An arginine stands out on the surface of the phage tail protein from Enterobacter roggenkampii, a positive charge flanked by isoleucines along a strand. In the starting design, a minibinder of 77 residues, the binder's own strand paired with that strand while its first helix lay over the arginine.

Target sequence: MTAKYFAILTNQGAARLANAAALGTKLNLTQMAVGDANGTLPTPDPAQTKLINQKRIAPLNMLTVDPNNASQIIAEQIIPENEGGFWIREIGLYDDDGILIAVANCPETYKPLLQEGSGRTQTIRMILIVSGTSAITLKIDPSVVLATR

Starting binder: DLYVAIFSFMYEYGSKKGPDGKAYKYAKKIADKMTDILIKAAKTGDEKEIEKAKEEAERIWEENLKEIERLEKEDNQ

Co-folded model of the target and the binder:
Amino acid sequence: MTAKYFAILTNQGAARLANAAALGTKLNLTQMAVGDANGTLPTPDPAQTKLINQKRIAPLNMLTVDPNNASQIIAEQIIPENEGGFWIREIGLYDDDGILIAVANCPETYKPLLQEGSGRTQTIRMILIVSGTSAITLKIDPSVVLATR
Amino acid sequence: DLYVAIFSFMYEYGSKKGPDGKAYKYAKKIADKMTDILIKAAKTGDEKEIEKAKEEAERIWEENLKEIERLEKEDNQ
């Protein structure tokens, strides 16, 4: 019954999302991080304030808010072919105050440092769906879809 | 009334042209299709529908891997 791979809001993330919804403001997501979790598949923990063992953090390459529904956020980061040399087992999404908003585990994937002849670019997409009215009740569902080669 | 669903997925491609290449543009189109499927399922609030959507998204990606590889070769010529 339990999903092996899933994403959650952190406790701080849930609080910030609820506050933004109550004030009619938007959560300003700015960075995505990846890490190797020290070699073992982690279980996302709502109390996390950072990744277990961050290997890369960078500004988002894309942030899309649905023009017809501001509660749909698509955040994307591209890890180019010339960056790598680490395993990815965890993913984190940070806001503009440096707060870890969401964290996911993933099937371990190696990002090579260099590939001769045909480098590999990896794109990581995180999608946050917040649906509701002025009455705020947060239900955190562990839902992760990871597509690798 | 307020529901939060979070999805994450990763995809890769081997094109020297990066985001300007045909492989990236095609892969992004498929990723957008997967995203639409996941969003529609999340809005139902039904855990079974979400699980079906995750499986469908993975199937769609796998069905398109050969075309992405073909476009990678075109970008790299």
């Amino acid at each position: 019954m339990t999903a092996k791979y899933f994403a959650i809001l952190t406790n701080q993330g849930a609080a910030r999302l609820a506050n933004a919804a109550a004030l009619g403001t938007k959560l300003n997501l700015t960075q995505m991080a990846v890490g190797d979790a020290n070699g073992t598949l982690p279980t996302p923990d709502p109390a996390q304030t950072k990744l277990i063992n961050q290997k890369r953090i960078a500004p988002l390459n894309m942030l899309t808010v649905d023009p017809n529904n501001a509660s749909q956020i698509i955040a994307e980061q591209i890890i180019p072919e010339n960056e790598g040399g680490f395993w990815i087992r965890e993913i984190g999404l940070y806001d503009d105050d440096g707060i870890l908003i969401a964290v996911a585990n993933c099937p371990e994937t190696y990002k090579p440092l260099l590939q001769e002849g045909s480098g590999r670019t990896q794109t990581i997409r995180m999608i946050l769906i917040v649906s509701g009215t002025s009455a705020i009740t947060l239900k955190i569902d562990p839902s992760v879809v990871l597509a690798t080669r | 009334d307020l529901y939060v669903a979070i999805f994450s997925f990763m995809y890769e491609y081997g094109s020297k042209k990066g985001p300007d290449g045909k492989a990236y543009k095609y892969a992004k189109k498929i990723a957008d299709k997967m995203t639409d499927i996941l969003i529609k399922a999340a809005k139902t609030g039904d855990e079974k529908e979400i699980e079906k959507a995750k499986e469908e998204a993975e199937r769609i990606w796998e069905e398109n891997l050969k075309e992405i590889e073909r476009l990678e070769k075109e970008d790299n010529q």

Every structure and every effect on binding described here came from prediction, so they are plausible guesses and not measurements. Each step made one or two replacements in the running best, initially the starting design.

## Step 1: positions 31 and 65

Should the binder carry alanine 31 to isoleucine and leucine 65 to lysine, the model predicted, its affinity for the target would fall. In the first helix, the backbone of Ala31 had hydrogen-bonded to that arginine, the target's Arg125. Ile31 leaned against the arginine without the bond, perhaps crowding it. In the second helix, Leu65 had made no lasting contact, and Lys65 only grazed the target's Arg149, a like charge. Either could have been responsible, and neither was kept.

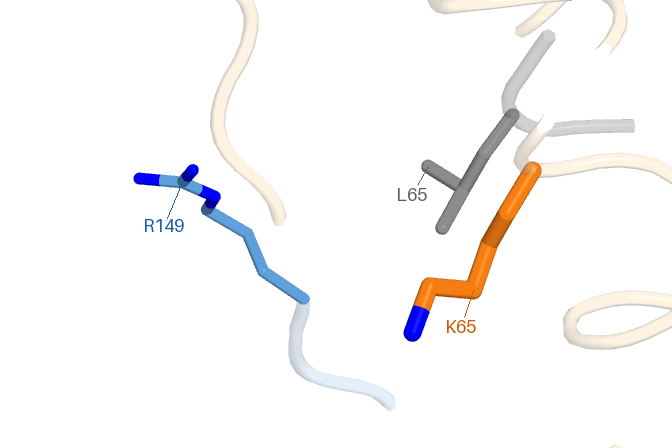
Leucine 65 to lysine beside the target's Arg149, with the old side chain gray, the new one orange and target residues blue. Throughout, dashed lines are the polar contacts of just the one model drawn; the text goes by what most predictions agree on, which may be fewer bonds.

## Step 2: position 3

The predicted affinity conferred by tyrosine 3 to histidine exceeded that of the running best. Both residues, near the start of the binder's strand, paired backbones with the target's Ser131 and rested against its Lys139. Histidine offers a smaller, more polar ring, but the unchanged contacts did not explain the gain. His3 was carried forward.

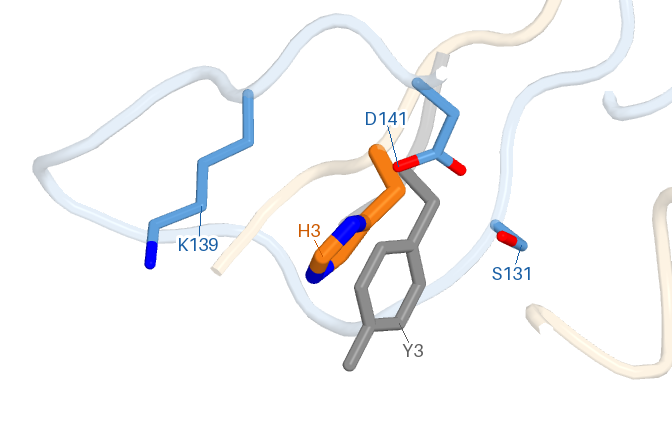
Tyrosine 3 to histidine, with the target's Ser131, Lys139 and Asp141.

## Step 3: positions 5 and 12

Following alanine 5 to tyrosine and glutamate 12 to serine, this binder was predicted to bind about as strongly as before. Tyr5 kept the strand's backbone bond to the target's Ile129 and reached its Asp141. Ser12 gave up the glutamate's salt bridge to the target's Arg120 and hydrogen bond to Gln122, but formed hydrogen bonds with Arg120 and the backbone of Arg149. Gains and losses may have balanced, and the running best stood.

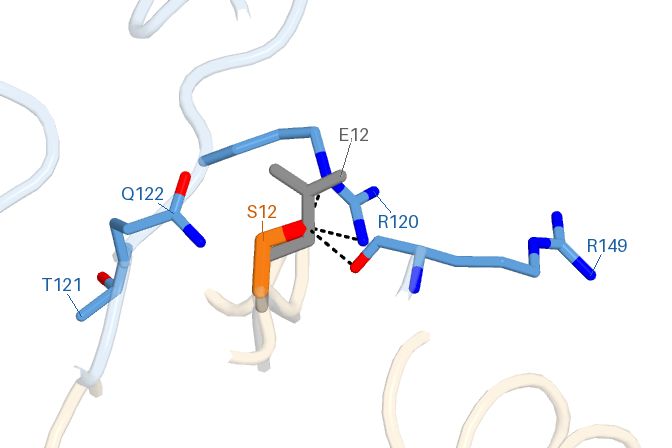
Glutamate 12 to serine, with the target's Arg120, Thr121, Gln122 and Arg149.

## Step 4: position 35

With threonine 35 to phenylalanine, the binder's modelled affinity fell sharply. From the first helix, Thr35 had nestled against the target's Ile74 and Ile127 while hydrogen-bonding to Arg125. Phe35 touched Arg125 and Ile127 but lost Ile74 and the hydrogen bond. The binder's Phe7 also left Ile127, and its Phe9 and Ala31 lost contacts with Arg125. The ring was probably too large for a space suited to a small hydroxyl-bearing side chain. Thr35 stayed.

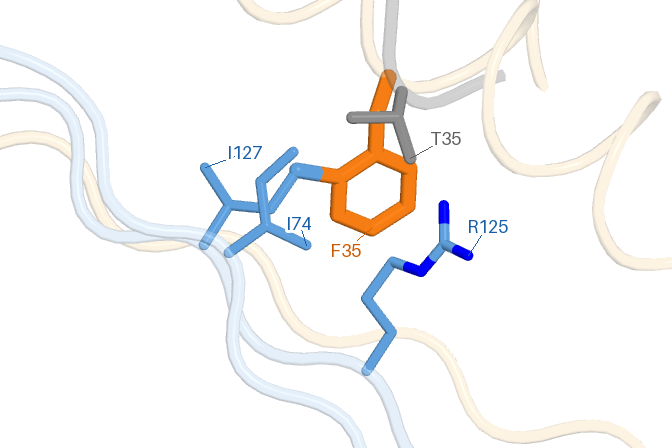
Threonine 35 to phenylalanine, with the target's Ile74, Arg125 and Ile127.

## Step 5: positions 1 and 15

The computed affinity conferred by aspartate 1 to asparagine and serine 15 to alanine trailed that of the running best. Both lay in loops at the ends of the binder's strand. Asn1 kept backbone pairing with the target's Thr133 but lost a further hydrogen bond to it, along with the negative charge. Ala15 settled against the target's Glu81, Gly119 and Arg120, where serine had made only glancing contact. That closer fit apparently did not offset the losses, and the pair was dropped.

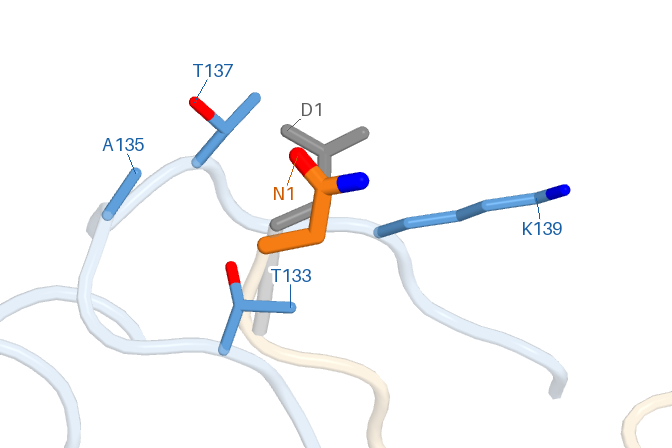
Aspartate 1 to asparagine, with the target's Thr133, Ala135, Thr137 and Lys139.

## Step 6: positions 3 and 6

Following histidine 3 to tyrosine and isoleucine 6 to asparagine, this binder was expected to bind more weakly. Ile6 had sat against the target's Ala7, Ile8 and Leu9, whereas Asn6 only brushed its surroundings. The binder shifted, losing backbone pairing with the target's Ser131, Thr133 and Thr121. The return to tyrosine undid the gain of step 2, but the starting design had held its pairing with Tyr3, so a polar amide on a hydrophobic patch was the likelier cause of the shift. Neither replacement was kept.

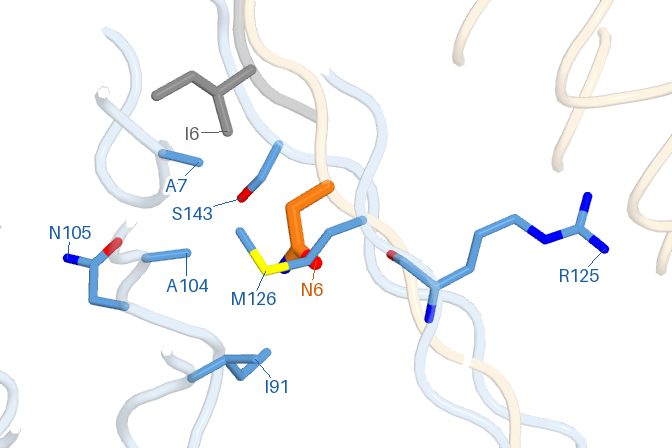
Isoleucine 6 to asparagine, with the old binder laid onto the new pose, near target residues including Ala7, Ile91, Met126 and Ser143.

## Step 7: positions 43 and 72

Should the binder carry lysine 43 to proline and glutamate 72 to serine, its affinity was predicted to fall. Lys43, in the first helix, had hydrogen-bonded to the target's Gln72. The binder's Glu72, in the second helix, had formed salt bridges with the target's Arg120 and Arg149. Neither new residue held a contact, and proline, lacking a backbone NH, may also have disturbed the helix. The two costs could not be separated, and the running best stood.

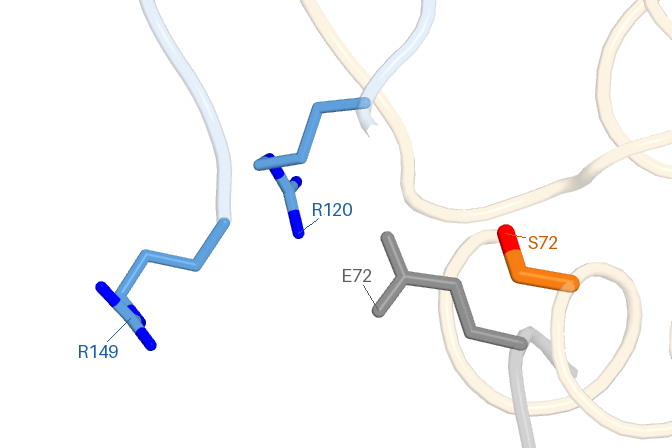
Glutamate 72 to serine, with the target's Arg120 and Arg149.

## Step 8: positions 12 and 13

The modelled affinity conferred by glutamate 12 to serine and tyrosine 13 to threonine exceeded that of the running best. Ser12 again traded the salt bridge with the target's Arg120 for hydrogen bonds. Thr13 kept the backbone bond to the target's Thr121 without the ring's packing, and the binder's Tyr11 gained a backbone hydrogen bond to the target's Gln122. Smaller residues, including a strand-favoring threonine, may have helped this end of the strand settle, though neither was tried alone. Both were carried forward.

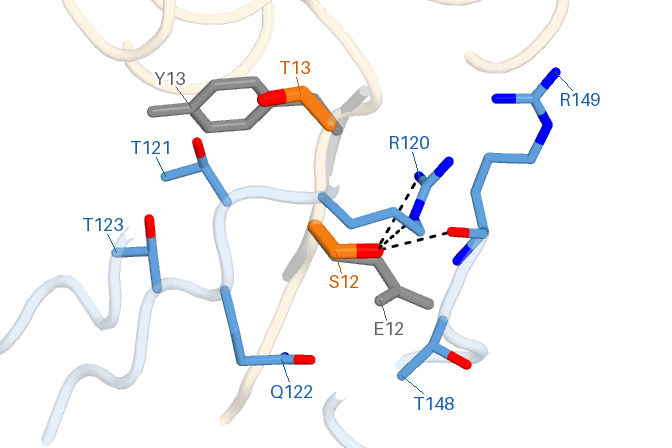
Glutamate 12 to serine and tyrosine 13 to threonine, with target residues including Arg120, Thr121, Gln122 and Arg149.

## Step 9: positions 8 and 12

Following serine 8 to isoleucine and serine 12 to tyrosine, this binder was computed to bind about as strongly as before. Ser8 had only paired backbones with the target's Val144. Ile8 added pairing with Leu146 and hydrophobic contact with Ile91, Met126 and Val145. Tyr12 lay against the target's Arg120, Gln122 and Arg149 but lost the serine's hydrogen bonds. The added packing brought no net gain, possibly because the effects cancelled, and both serines remained.

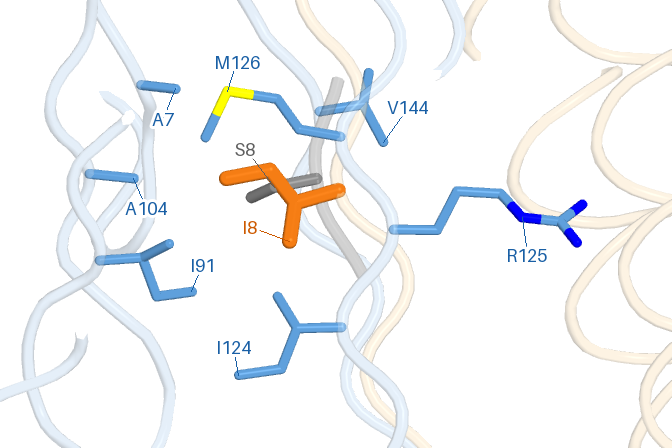
Serine 8 to isoleucine, with target residues including Ile91, Met126 and Val144.

## Step 10: position 5

With alanine 5 to tyrosine alone, predicted affinity held roughly steady. As in step 3, the backbone bond to the target's Ile129 survived and the ring reached Asp141, while the binder's Phe9 came away from the target's Ile127. This position seemed to contribute mainly through its backbone, with room for a ring but little reward. Ala5 stayed.

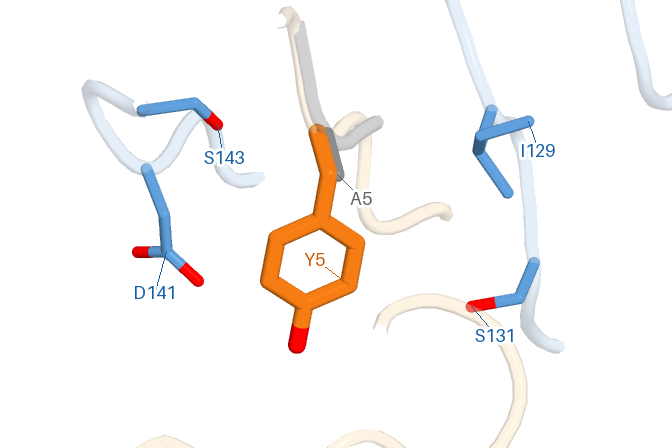
Alanine 5 to tyrosine, with the target's Ile129, Ser131, Asp141 and Ser143.

## Step 11: positions 34 and 39

The expected affinity conferred by methionine 34 to asparagine and isoleucine 39 to leucine trailed that of the running best. Both sat in the first helix. Asn34 lost the methionine's faint touch on the target's Leu146. Leu39 kept the target's Gln72 and Ile129 but no longer met Ile127. The differently branched leucine may have fitted less well, or asparagine may have weakened the helix. The pair was set aside.

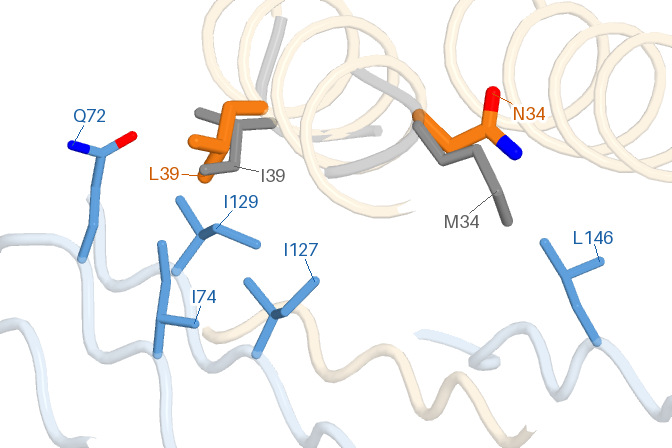
Isoleucine 39 to leucine and methionine 34 to asparagine, with the target's Gln72, Ile74, Ile127, Ile129 and Leu146.

## Step 12: positions 10 and 31

Following methionine 10 to tyrosine and alanine 31 to glutamate, this binder was predicted to bind far more weakly. Met10 had lain among the target's Ile88, Ile91, Cys106 and Ile124. Tyr10 lost Ile91 but added contacts, including a hydrogen bond to Thr109. Glu31 replaced the backbone bond to the target's Arg125 with a salt bridge, yet came close to the like-charged Glu76. The binder's Tyr24 also left the target's Ile78. Crowding or repulsion may have outweighed the new bonds. As in step 1, a larger residue at 31 accompanied a loss, though never in isolation. Neither replacement was kept.

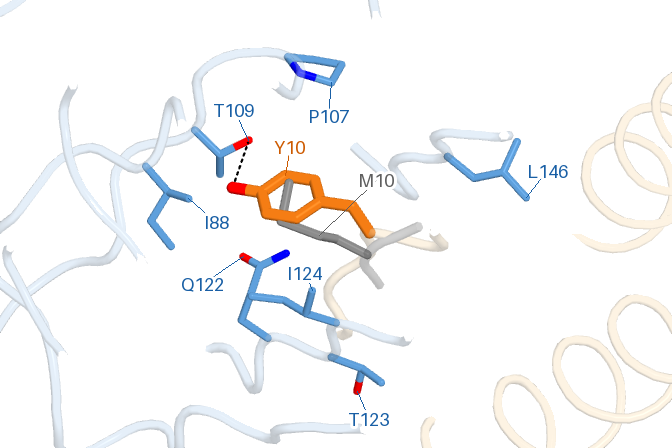
Methionine 10 to tyrosine, with target residues including Ile88, Thr109, Gln122 and Ile124.

## Step 13: positions 8 and 10

Should the binder carry serine 8 to alanine and methionine 10 to glutamine, the model predicted, its affinity would rise. Ala8 kept the backbone bond to the target's Val144, added one to Leu146 and touched Val145. Gln10 gave up much of the methionine's hydrophobic contact but stayed against the target's Ile124, hydrogen-bonded to Thr109 and Gln122, and made a backbone-mediated bond with Thr148. An amide plausibly suited this partly polar pocket, and a methyl group the neighboring valine. The gain belonged to the pair, and both were carried forward.

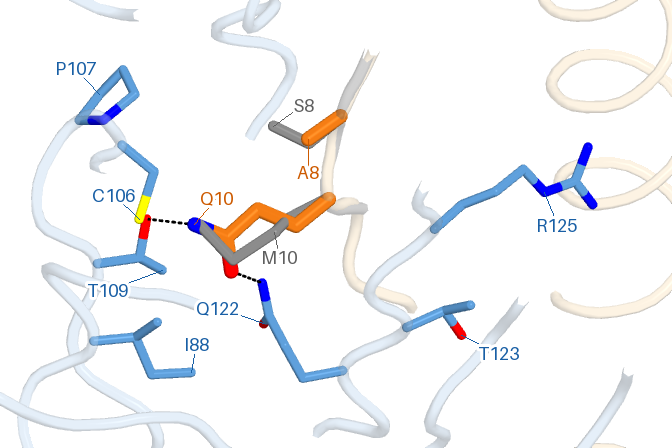
Methionine 10 to glutamine and serine 8 to alanine, with target residues including Ile88, Cys106, Thr109 and Gln122.

## Step 14: positions 2 and 9

The computed affinity conferred by leucine 2 to isoleucine and phenylalanine 9 to aspartate trailed that of the running best. Both kept their backbone pairing. However, Ile2 lost the target's Val130 and Ala135, retaining Leu138, while Asp9 lost the ring's contact with Arg125 and Ile127, retaining Leu146. The acid formed no salt bridge with the arginine. Thinner hydrophobic packing was the likely cost, and the pair was dropped.

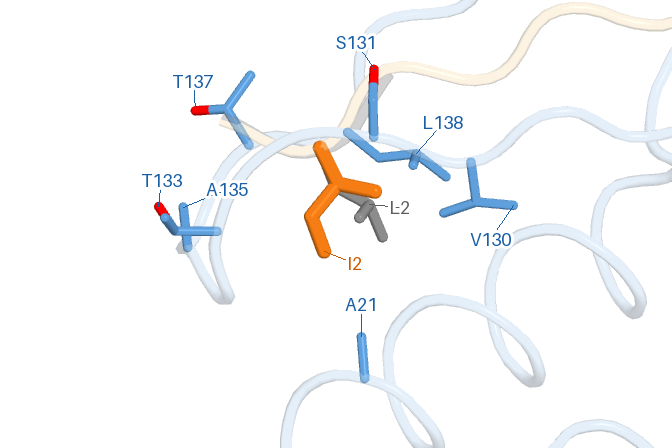
Leucine 2 to isoleucine, with target residues including Val130, Ala135, Thr137 and Leu138.

## Step 15: positions 10 and 32

Following glutamine 10 to glutamate and aspartate 32 to glutamate, this binder was modelled as binding more weakly. Glu10 reproduced the glutamine's contacts, and Glu32, in the first helix, kept the salt bridge to the target's Arg125, so the direct contacts did not explain the loss. Partly burying a charge at 10 may have been costly, or the longer acid may have disturbed its neighbors, since the binder's Ala31 lost its bond to Arg125 and Phe9 left Ile127. The running best stood.

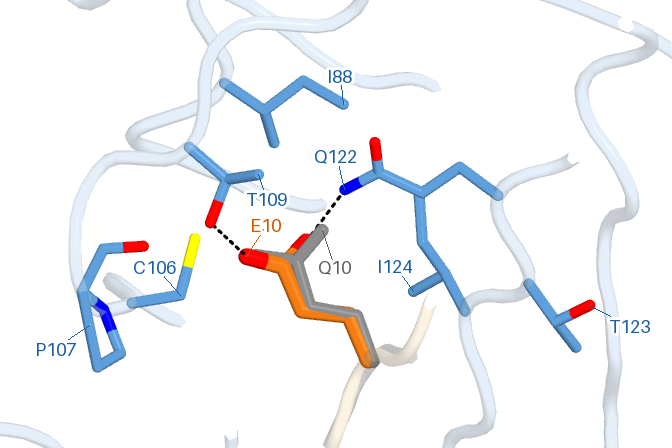
Glutamine 10 to glutamate, with target residues including Ile88, Thr109, Gln122 and Ile124.

## Step 16: position 9

With phenylalanine 9 to tyrosine, predicted affinity fell. Tyr9 kept the ring's contacts with the target's Arg125, Ile127 and Leu146 and added a hydrogen bond to Arg125. However, the binder's Ala8 lost its contact with Val145 and its pairing with Leu146, and His3 lost a hydrogen bond to the target's Asp141. Accommodating the hydroxyl may have loosened the hold on this target strand. Phe9 stayed.

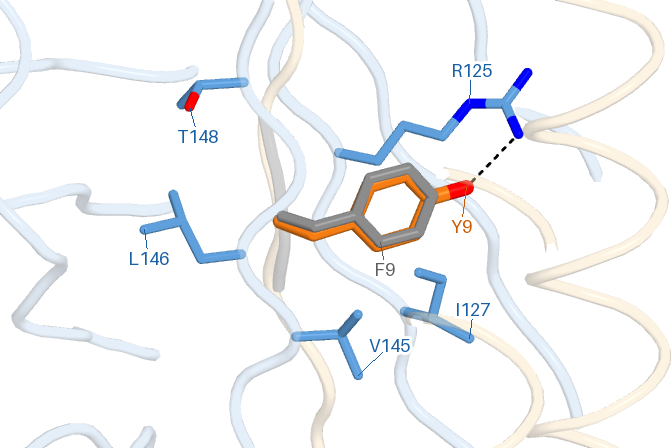
Phenylalanine 9 to tyrosine, with the target's Arg125, Ile127, Val145, Leu146 and Thr148.

## The resulting design

The best design overall came from step 13 and differed from the start by His3, Ala8, Gln10, Ser12 and Thr13. It was predicted to bind far more strongly than the starting design, with a confidently modelled interface.

Final binder: DLHVAIFAFQYSTGSKKGPDGKAYKYAKKIADKMTDILIKAAKTGDEKEIEKAKEEAERIWEENLKEIERLEKEDNQ

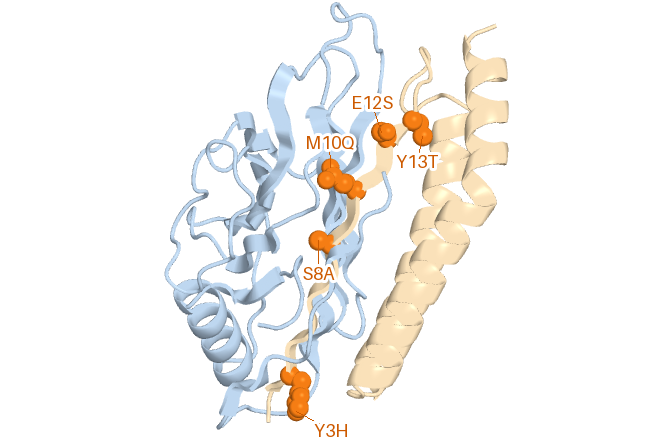
The whole final complex, with the target pale blue, the binder pale orange and the side chains that differ from the start as orange spheres.

## What the predictions favored

The predictions favored a binder strand paired on both edges, with the target's Thr121 to Ser131 on one side and Thr137 to Leu146 on the other. Along it, they favored hydrophobic Leu2, Ile6 and Phe9, histidine at 3, alanine at 8 together with a neutral amide at 10, and small hydroxyl residues at 12 and 13. Position 5 accepted either alanine or tyrosine.

Around the target's Arg125, the favored binder had small Ala31 and Thr35 and an acidic Asp32, with Ile39 covering the target's Ile127 and Ile129. The binder's Lys43 and Glu72 supplied polar anchors to the target's Gln72 and Arg120.

The clearest things to avoid were a bulky ring at 35 and an added hydroxyl on the ring at 9. Evidence from paired replacements also argued, less firmly, against larger residues at 31, a polar residue at 6, an acid at 9 or 10, tyrosine at 10 and removal of the polar anchors. Extra contacts alone did not reliably raise predicted affinity, and every accepted replacement preserved the strand's backbone pairing with a side chain no larger than the one it replaced.